# A helical minibinder against the copper-sensing repressor CsoR

The binder covered a mostly helical surface of CsoR, where exposed hydrophobic side chains lay among charged ones. It was a 93-residue minibinder that met this surface with its N-terminus and first two helices. All structures and outcomes here are computational predictions, and none came from an assay.

Target sequence: MTTASEEEIRKVVNRLKRARGQLSAVIDAMETEADCRDVVIQLAAVGKAIDRAGFAVISTALRTCVSSDEQTDEDAPTLAELEKLFLTLA

Starting binder: MSREEALRSLISQAEDGEAEIVEIEKASKGSKDPERVARIINLAVDFFESRAKEVLELADPDDPLAIEARVVLDRLRRVRRRVNRYVERRARS

Structure prediction before any mutation:
């Protein structure tokens, strides 16, 4: 894991941890007979938070991929692969 | 999490996302595959537009959150127009 990548990975992990906490709150709300309209809104927000974390993973690789004409890391995803990964999120 | 907290989160996602897209756009100038870069940026714009649009559907029109959503939606649309214009210029040269 590269030094520049460590901070960005930590940010993604923190987004996922926050989404996990939000999901736990939704579960608790369902167990206490919360209004279904409120639960659905909260659950939708959790889903979007998870998807946002997925975008952050792809975004990190995109910034590296588009900033260099010379790819030095043979294991790094190509621009075409990143496009396909993004379509998986959508 | 409250309804207002959920809507604020969506706006924050769209705002952070727009900033990230702008950084990708800047880094991509001179790319050897500008059409693919534009497709990826347009996918990202769509991704974050959906968050701002959801706020507009759920918030009262006079709510400060609705105002913030319109601002970020406008910024995202400007990114789309800018990227598409760049690709058109590259195709003609």
């Amino acid at each position: 894991m590269t030094t520049a990548s460590e901070e960005e990975i930590r940010k993604v992990v923190n987004r996922l941890k926050r989404a996990r906490g939000q999901l736990s709150a939704v579960i608790d709300a369902m167990e206490t007979e919360a209004d279904c309209r409120d639960v659905v809104i909260q659950l939708a927000a959790v889903g979007k938070a998870i998807d946002r974390a997925g975008f952050a993973v792809i975004s990190t690789a995109l910034r590296t991929c588009v900033s260099s004409d010379e790819q030095t890391d043979e294991d790094a995803p190509t621009l075409a692969e990143l496009e396909k990964l993004f379509l998986t999120l959508a | 999490m409250s309804r207002e907290e959920a809507l604020r989160s969506l706006i924050s996602q769209a705002e952070d996302g727009e900033a990230e897209i702008v950084e990708i756009e800047k880094a991509s100038k001179g790319s050897k595959d500008p059409e693919r870069v534009a497709r990826i940026i347009n996918l990202a714009v769509d991704f974050f537009e959906s968050r701002a649009k959801e706020v507009l559907e759920l918030a009262d029109p006079d709510d400060p959150l609705a105002i913030e959503a319109r601002v970020v939606l406008d910024r995202l649309r400007r990114v789309r127009r800018r990227v598409n214009r760049y690709v058109e210029r590259r195709a003609r040269s």

Each variant was compared with the template, meaning the best design up to that point, and its replacements were carried forward only if it became the new template. All replacements were in the binder.

## Helix 2 and the target's aromatic patch

The first variant put glutamate in place of Lys32 in a loop, with leucine in place of Ala44 and aspartate in place of Glu54 in helix 2. It was predicted to be damaging. Position 32 had only grazed the target's Asp69. Leu44 still lay against the target's Phe55 and Phe86, and Asp54 kept the salt bridge to its Lys48. Leucine may have been too bulky for that spot, but the contacts showed no clear cause.

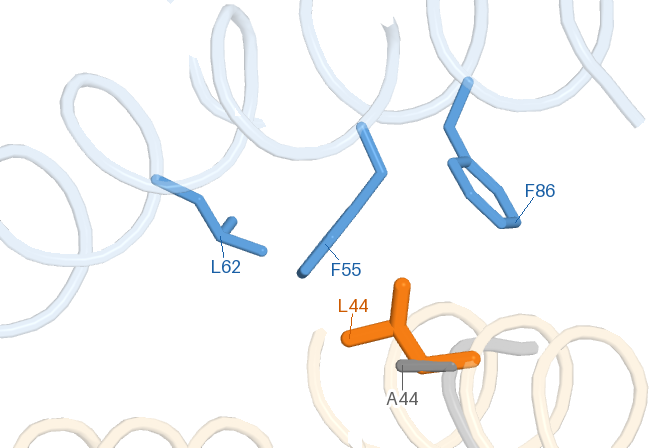
Leucine in place of Ala44 near the target's Phe55, Leu62 and Phe86, with the old side chain gray, the new one orange and target residues blue. These views use one predicted model apiece and draw its polar contacts as dashes; a bond that most other predictions lack is treated as absent in the text.

Tyrosine in place of Phe48 and threonine in place of Arg51, both in helix 2, were together predicted to be damaging. Tyrosine kept the old ring's contacts with the target's Arg52 and Phe55. Threonine still touched the target's Lys48 but lost the hydrogen bond that the longer arginine had made to its backbone, a plausible cost. The binder's Phe47 also left the target's Phe86.

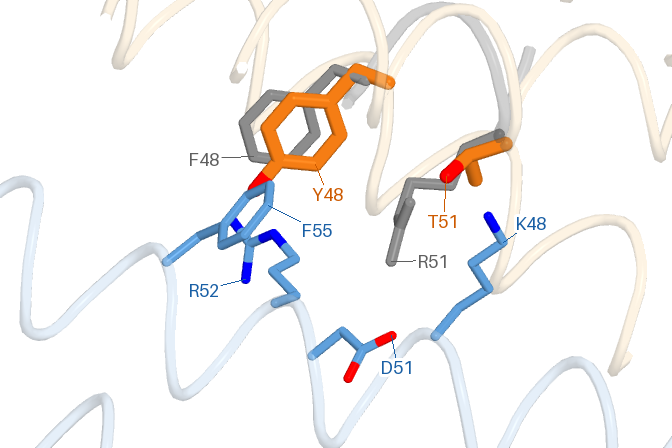
Tyrosine in place of Phe48 and threonine in place of Arg51, with the target's Lys48, Asp51, Arg52 and Phe55.

## The N-terminus and helix 1

Phenylalanine in place of Met1, at the N-terminus, came with leucine in place of Glu23 in helix 1. The pair was predicted to be advantageous and became the template. Methionine had touched the target's Gln22 and made a backbone hydrogen bond to its Gln42. Phenylalanine kept both interactions and also settled against CsoR's Gln42 and Ala45, while position 23 only brushed its Arg63 before and after. The ring's broader coverage is the likelier explanation, though neither replacement was tested alone.

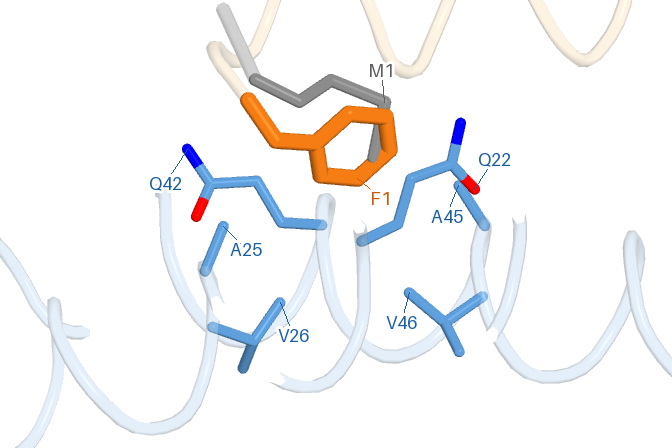
Phenylalanine in place of Met1, with the target's Gln22, Val26, Gln42 and Ala45.

A variant with glutamate in place of Asp16 in helix 1 and threonine in place of Arg51 was predicted to be damaging. The longer acid kept its salt bridge to the target's Arg15 and added one to its Arg52. However, threonine again gave up the bond to the backbone of CsoR's Lys48, and the binder's Glu20 lost its hydrogen bond to CsoR's Ser59. Those losses may have outweighed the new charge pair.

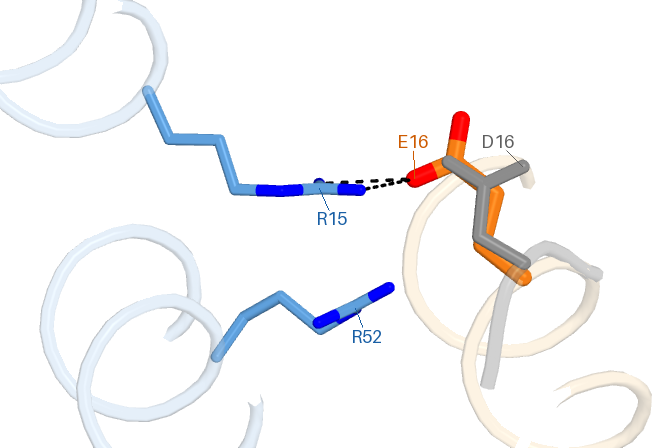
Glutamate in place of Asp16, with the target's Arg15 and Arg52.

The prediction was also damaging for valine in place of Phe1 combined with isoleucine in place of Phe48. Valine made no lasting contact with the target, and the binder's nearby Arg3 and Ala6 lost contacts too. Isoleucine held on to the target's Phe55 but not its Arg52. At both sites, a smaller branched side chain apparently could not cover what a flat ring had.

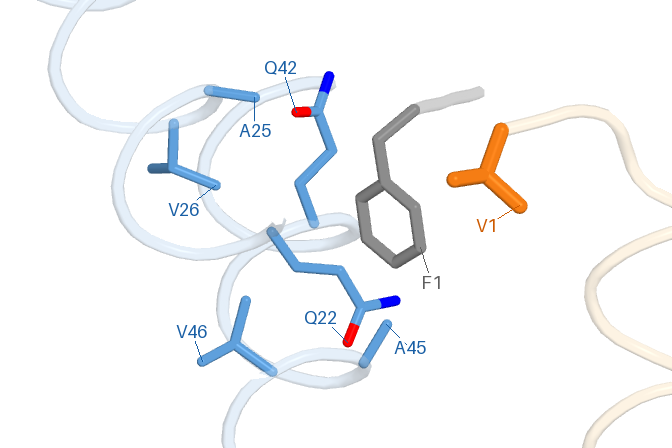
Valine in place of Phe1, with the target's Gln22, Gln42 and Ala45.

Tryptophan in place of Phe1, along with leucine in place of Ala6 in helix 1, was predicted to be damaging. Tryptophan still met the target's Gln22 and Ala45 but lost its Gln42, hydrogen bond included. Leu6 also left that glutamine and only skimmed the target's Ile41 and Ala45. The added bulk may have lifted this end of the binder, since its Arg3 lost contacts as well.

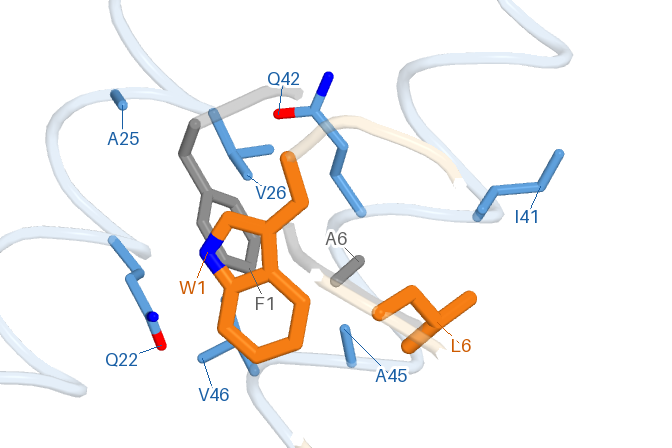
Tryptophan in place of Phe1 and leucine in place of Ala6, with the target's Gln22, Ile41, Gln42 and Ala45.

Further along helix 1, tryptophan in place of Glu20 and threonine in place of Ser28 were predicted to be severely damaging. No reliable binding arrangement emerged. Glu20 had formed a salt bridge with the target's Arg52, hydrogen-bonded to its Ser59 and leaned on its Phe55, while Ser28 had touched its Val66. Exchanging that well-connected acid for a large neutral ring seems the greater disruption.

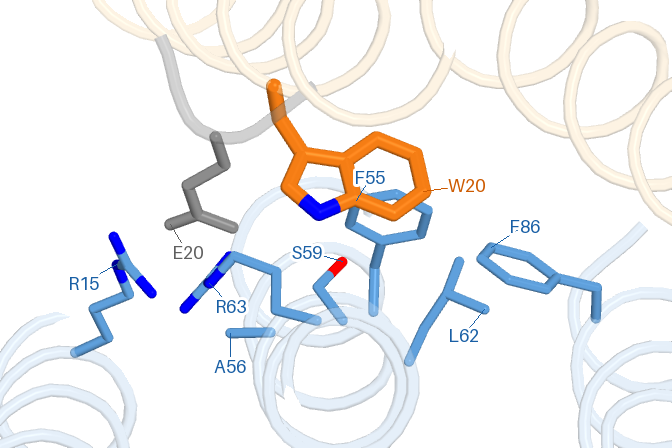
Tryptophan in place of Glu20, with the target's Phe55, Ser59 and Arg63.

## The middle of the interface and its flanks

In helix 2, tryptophan in place of Leu43 with glutamine in place of Glu54 was predicted to be tolerated, leaving the outcome about level and the template unchanged. Tryptophan kept the target's Phe86 and traded its Leu87 for its Phe55 and Leu89, while the binder's Ala44 and Phe47 lost that same Phe86. Hydrophobic contact thus seemed mainly redistributed. Glutamine gave up the salt bridge to the target's Lys48, suggesting that this bridge was dispensable.

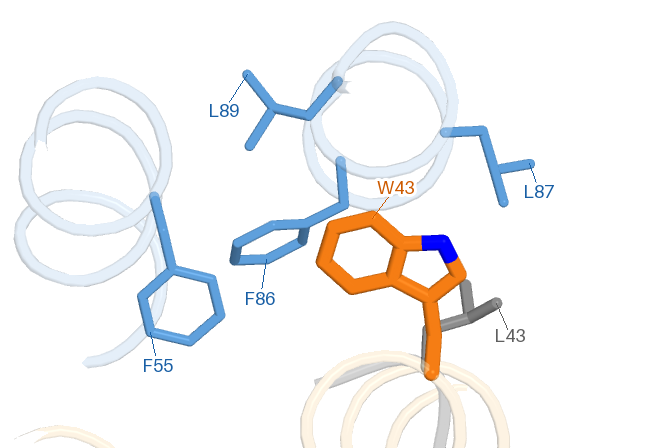
Tryptophan in place of Leu43, with the target's Phe55, Phe86, Leu87 and Leu89.

Methionine in place of Leu10 in helix 1, joined by glutamate in place of Asp16 and threonine in place of Arg51, was predicted to be damaging. Methionine kept the target's Ala45 but lost its Lys48. Glu16 again paired with CsoR's Arg15 and Arg52, and Thr51 again lacked the backbone hydrogen bond. The binder's Phe47 also came away from the target's Phe55 and Phe86, so the cost may have been spread over several sites.

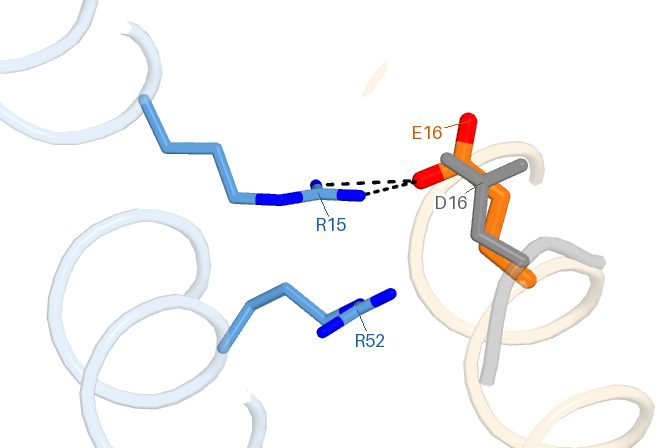
Glutamate in place of Asp16 beside the target's Arg15 and Arg52.

A severely damaging result was predicted for arginine in place of Ala6 in helix 1 together with arginine in place of Val37 in helix 2. The complex could not be modelled with confidence. Ala6 had sat against the target's Gln42, and Val37 at the fringe of its Val66 and Leu79. Long, charged side chains probably suited one or both of these sites poorly.

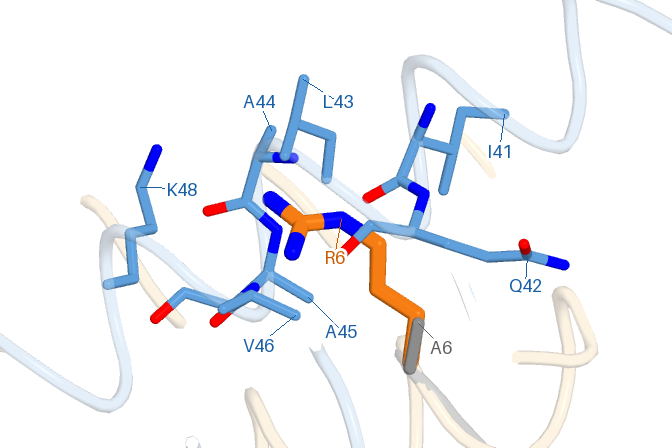
Arginine in place of Ala6, with the variant laid onto the earlier design's pose near the target's Ile41, Gln42 and Ala45.

Leucine in place of Gly17 in helix 1, valine in place of Ala44 and aspartate in place of Glu54 were jointly predicted to be severely damaging. The binder's position on CsoR became uncertain. Gly17 had lain just within reach of the target's Arg52, Ala44 against its Phe55 and Phe86, and Glu54 paired with its Lys48. Enlarging two small residues facing this surface may have kept the helices from seating.

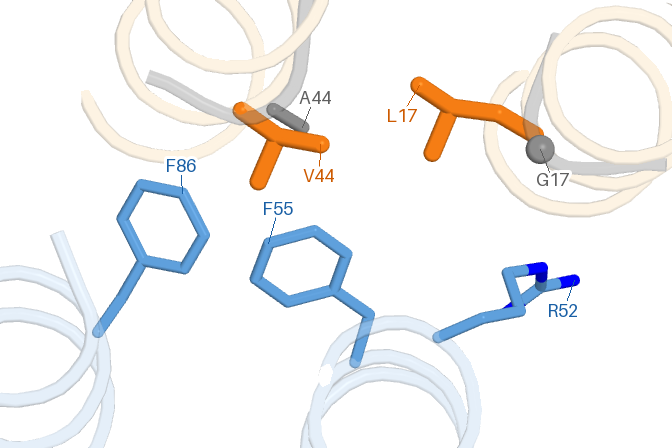
Valine in place of Ala44 and leucine in place of Gly17, with the target's Arg52, Phe55 and Phe86.

## Charged sites along both helices

Early in helix 2, phenylalanine in place of Arg36 and alanine in place of Arg39 were predicted to be severely damaging. No dependable complex resulted. Both arginines had formed salt bridges with the target's Glu83, and Arg36 had also rested on its Leu79 and Ala80. Neither new side chain could offer that acid a charge or a hydrogen bond, which probably removed an anchor.

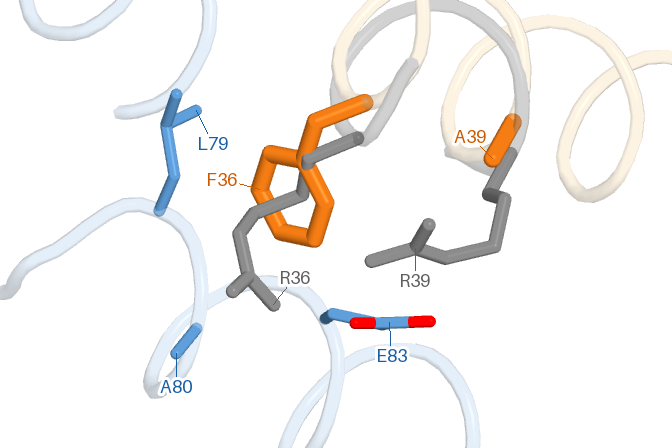
Phenylalanine in place of Arg36 and alanine in place of Arg39, with the target's Leu79, Ala80 and Glu83.

Aspartate in place of Gln13 in helix 1, paired with glycine in place of Val71 in helix 3, was predicted to be damaging. Aspartate preserved the contact with the target's Arg52 and added a salt bridge to its Arg15, while position 71 stayed clear of the target. The contacts did not explain the result. Glycine may have weakened the binder's own fold, or a short acid may have been a poor fit at position 13.

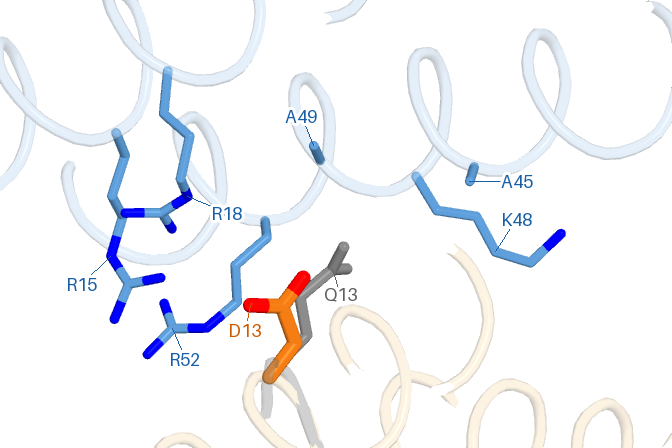
Aspartate in place of Gln13, with the target's Arg15, Lys48 and Arg52.

Tyrosine in place of Arg36, threonine in place of Ile40 and phenylalanine in place of Glu54, all in helix 2, were predicted to be damaging. Tyrosine covered the target's Leu79 and Ala80 but could not form a salt bridge with its Glu83. The smaller, polar threonine retained CsoR's Leu62 while losing its Leu79 and Glu83. Phe54 exchanged a salt bridge for contact with the target's Ala44 and Lys48. A looser hold around CsoR's Glu83 is a reasonable explanation.

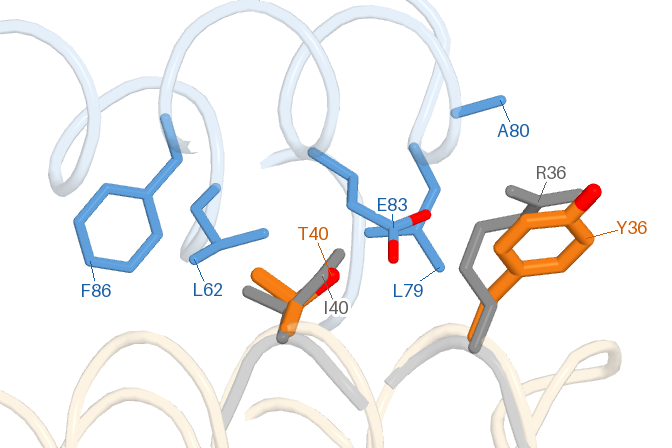
Tyrosine in place of Arg36 and threonine in place of Ile40, with the target's Leu62, Leu79 and Glu83.

Threonine in place of Ser2 in the N-terminal loop, alanine in place of Gly17 and methionine in place of Glu54 were predicted to be advantageous, and this variant became the template. Position 2 still only grazed the target's Gln42. Alanine rested against the target's Arg52 and Phe55, where glycine had made almost no contact. Methionine dropped the salt bridge and lightly touched CsoR's Ile41, Ala44 and Lys48. Alanine favors helices and may have filled a gap too small for leucine, although its contribution was not isolated.

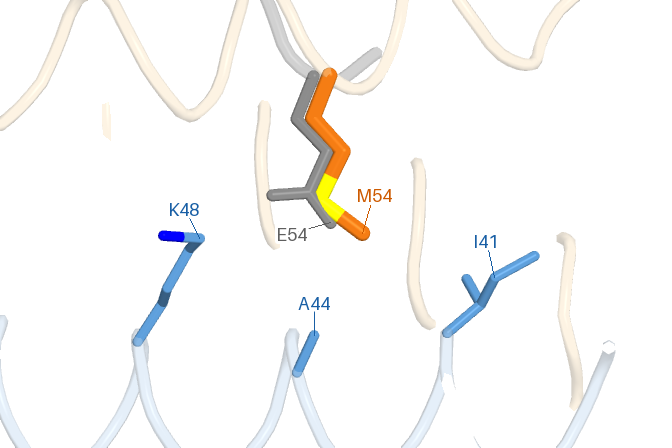
Methionine in place of Glu54, with the target's Ile41, Ala44 and Lys48.

On this template, aspartate in place of Gln13 with glutamine in place of Arg36 was predicted to be damaging. Gln13 now spanned the target's Lys48, Ala49 and Arg52, and of these the shorter aspartate kept only the arginine. It gained CsoR's Arg15, but the binder's Asp16 lost its salt bridge to CsoR's Arg52. Gln36 lost the target's Ala80 and reduced the salt bridge with its Glu83 to a hydrogen bond. Either replacement could have been responsible.

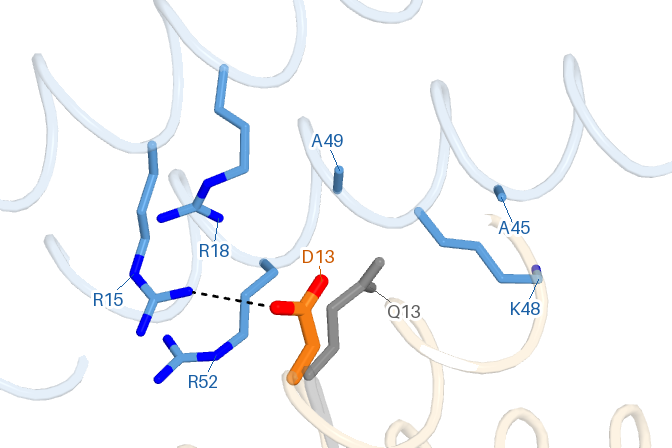
Aspartate in place of Gln13 among the target's Arg15, Lys48, Ala49 and Arg52.

Combining glutamine in place of Arg36 with threonine in place of Arg51 was likewise predicted to be damaging. Gln36 again offered the target's Glu83 only a neutral hydrogen bond. Threonine relieved the closeness of like charges between the binder's Arg51 and the target's Lys48, but lost the backbone hydrogen bond and most of the contact. That relief seemingly did not repay the losses.

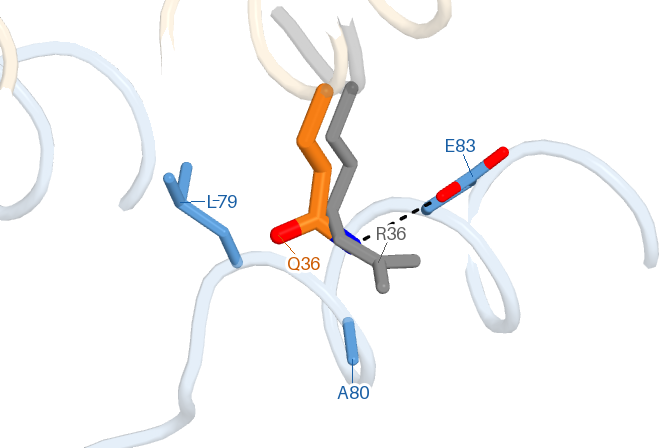
Glutamine in place of Arg36, with the target's Leu79, Ala80 and Glu83.

Arginine in place of Phe1 and arginine in place of Glu20 were predicted to be severely damaging. The binder could not be placed reliably. Phe1 had covered the target's Gln22, Val26, Gln42 and Val46, a partly hydrophobic patch ill suited to a charge. Reversing the charge at position 20 probably turned attraction to the target's Arg52 into repulsion.

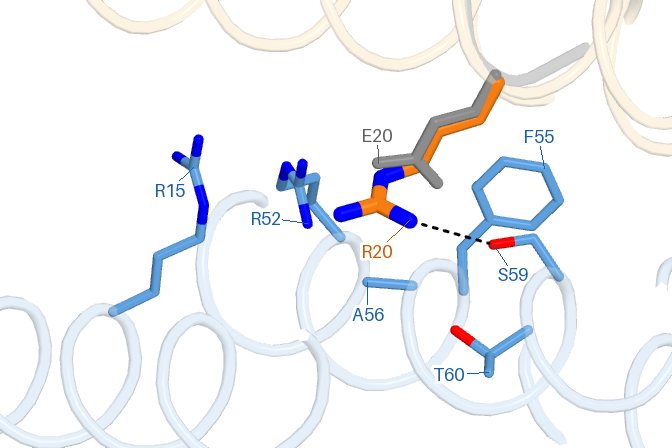
Arginine in place of Glu20, with the target's Arg52, Phe55 and Ser59.

## The whole interface

The best design overall, predicted to improve on the start and modelled with a confident interface, carried Phe1, Thr2, Ala17, Leu23 and Met54.

Final binder: FTREEALRSLISQAEDAEAEIVLIEKASKGSKDPERVARIINLAVDFFESRAKMVLELADPDDPLAIEARVVLDRLRRVRRRVNRYVERRARS

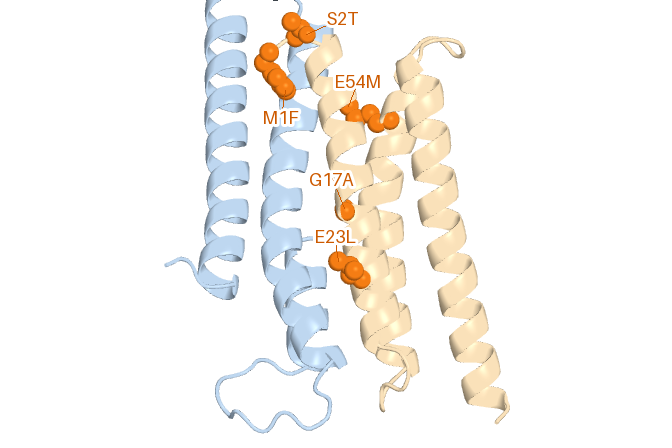
The final complex, with the target pale blue, the binder pale orange and side chains that differ from the start shown as orange spheres.

Because replacements came in groups, the lesson at any one position is an inference. The predictions favored a hydrophobic center, with the binder's Ile40, Leu43, Ala44, Phe47 and Phe48 covering the target's Phe55, Leu62, Leu79 and Phe86. They preferred phenylalanine at binder position 1 and small alanines at 6, 17 and 44.

Around that center, they favored an acid at binder position 20 for the target's Arg52 and Ser59, arginines at 36 and 39 for its Glu83, glutamine at 13, and arginine at 51 to reach the backbone of its Lys48. Binder position 54 did not appear to need a charge.

The predictions argued against crowding the small positions, shrinking the aromatic ones, and removing or reversing the anchoring charges. Variants that added a salt bridge while giving up established contacts were not favored either.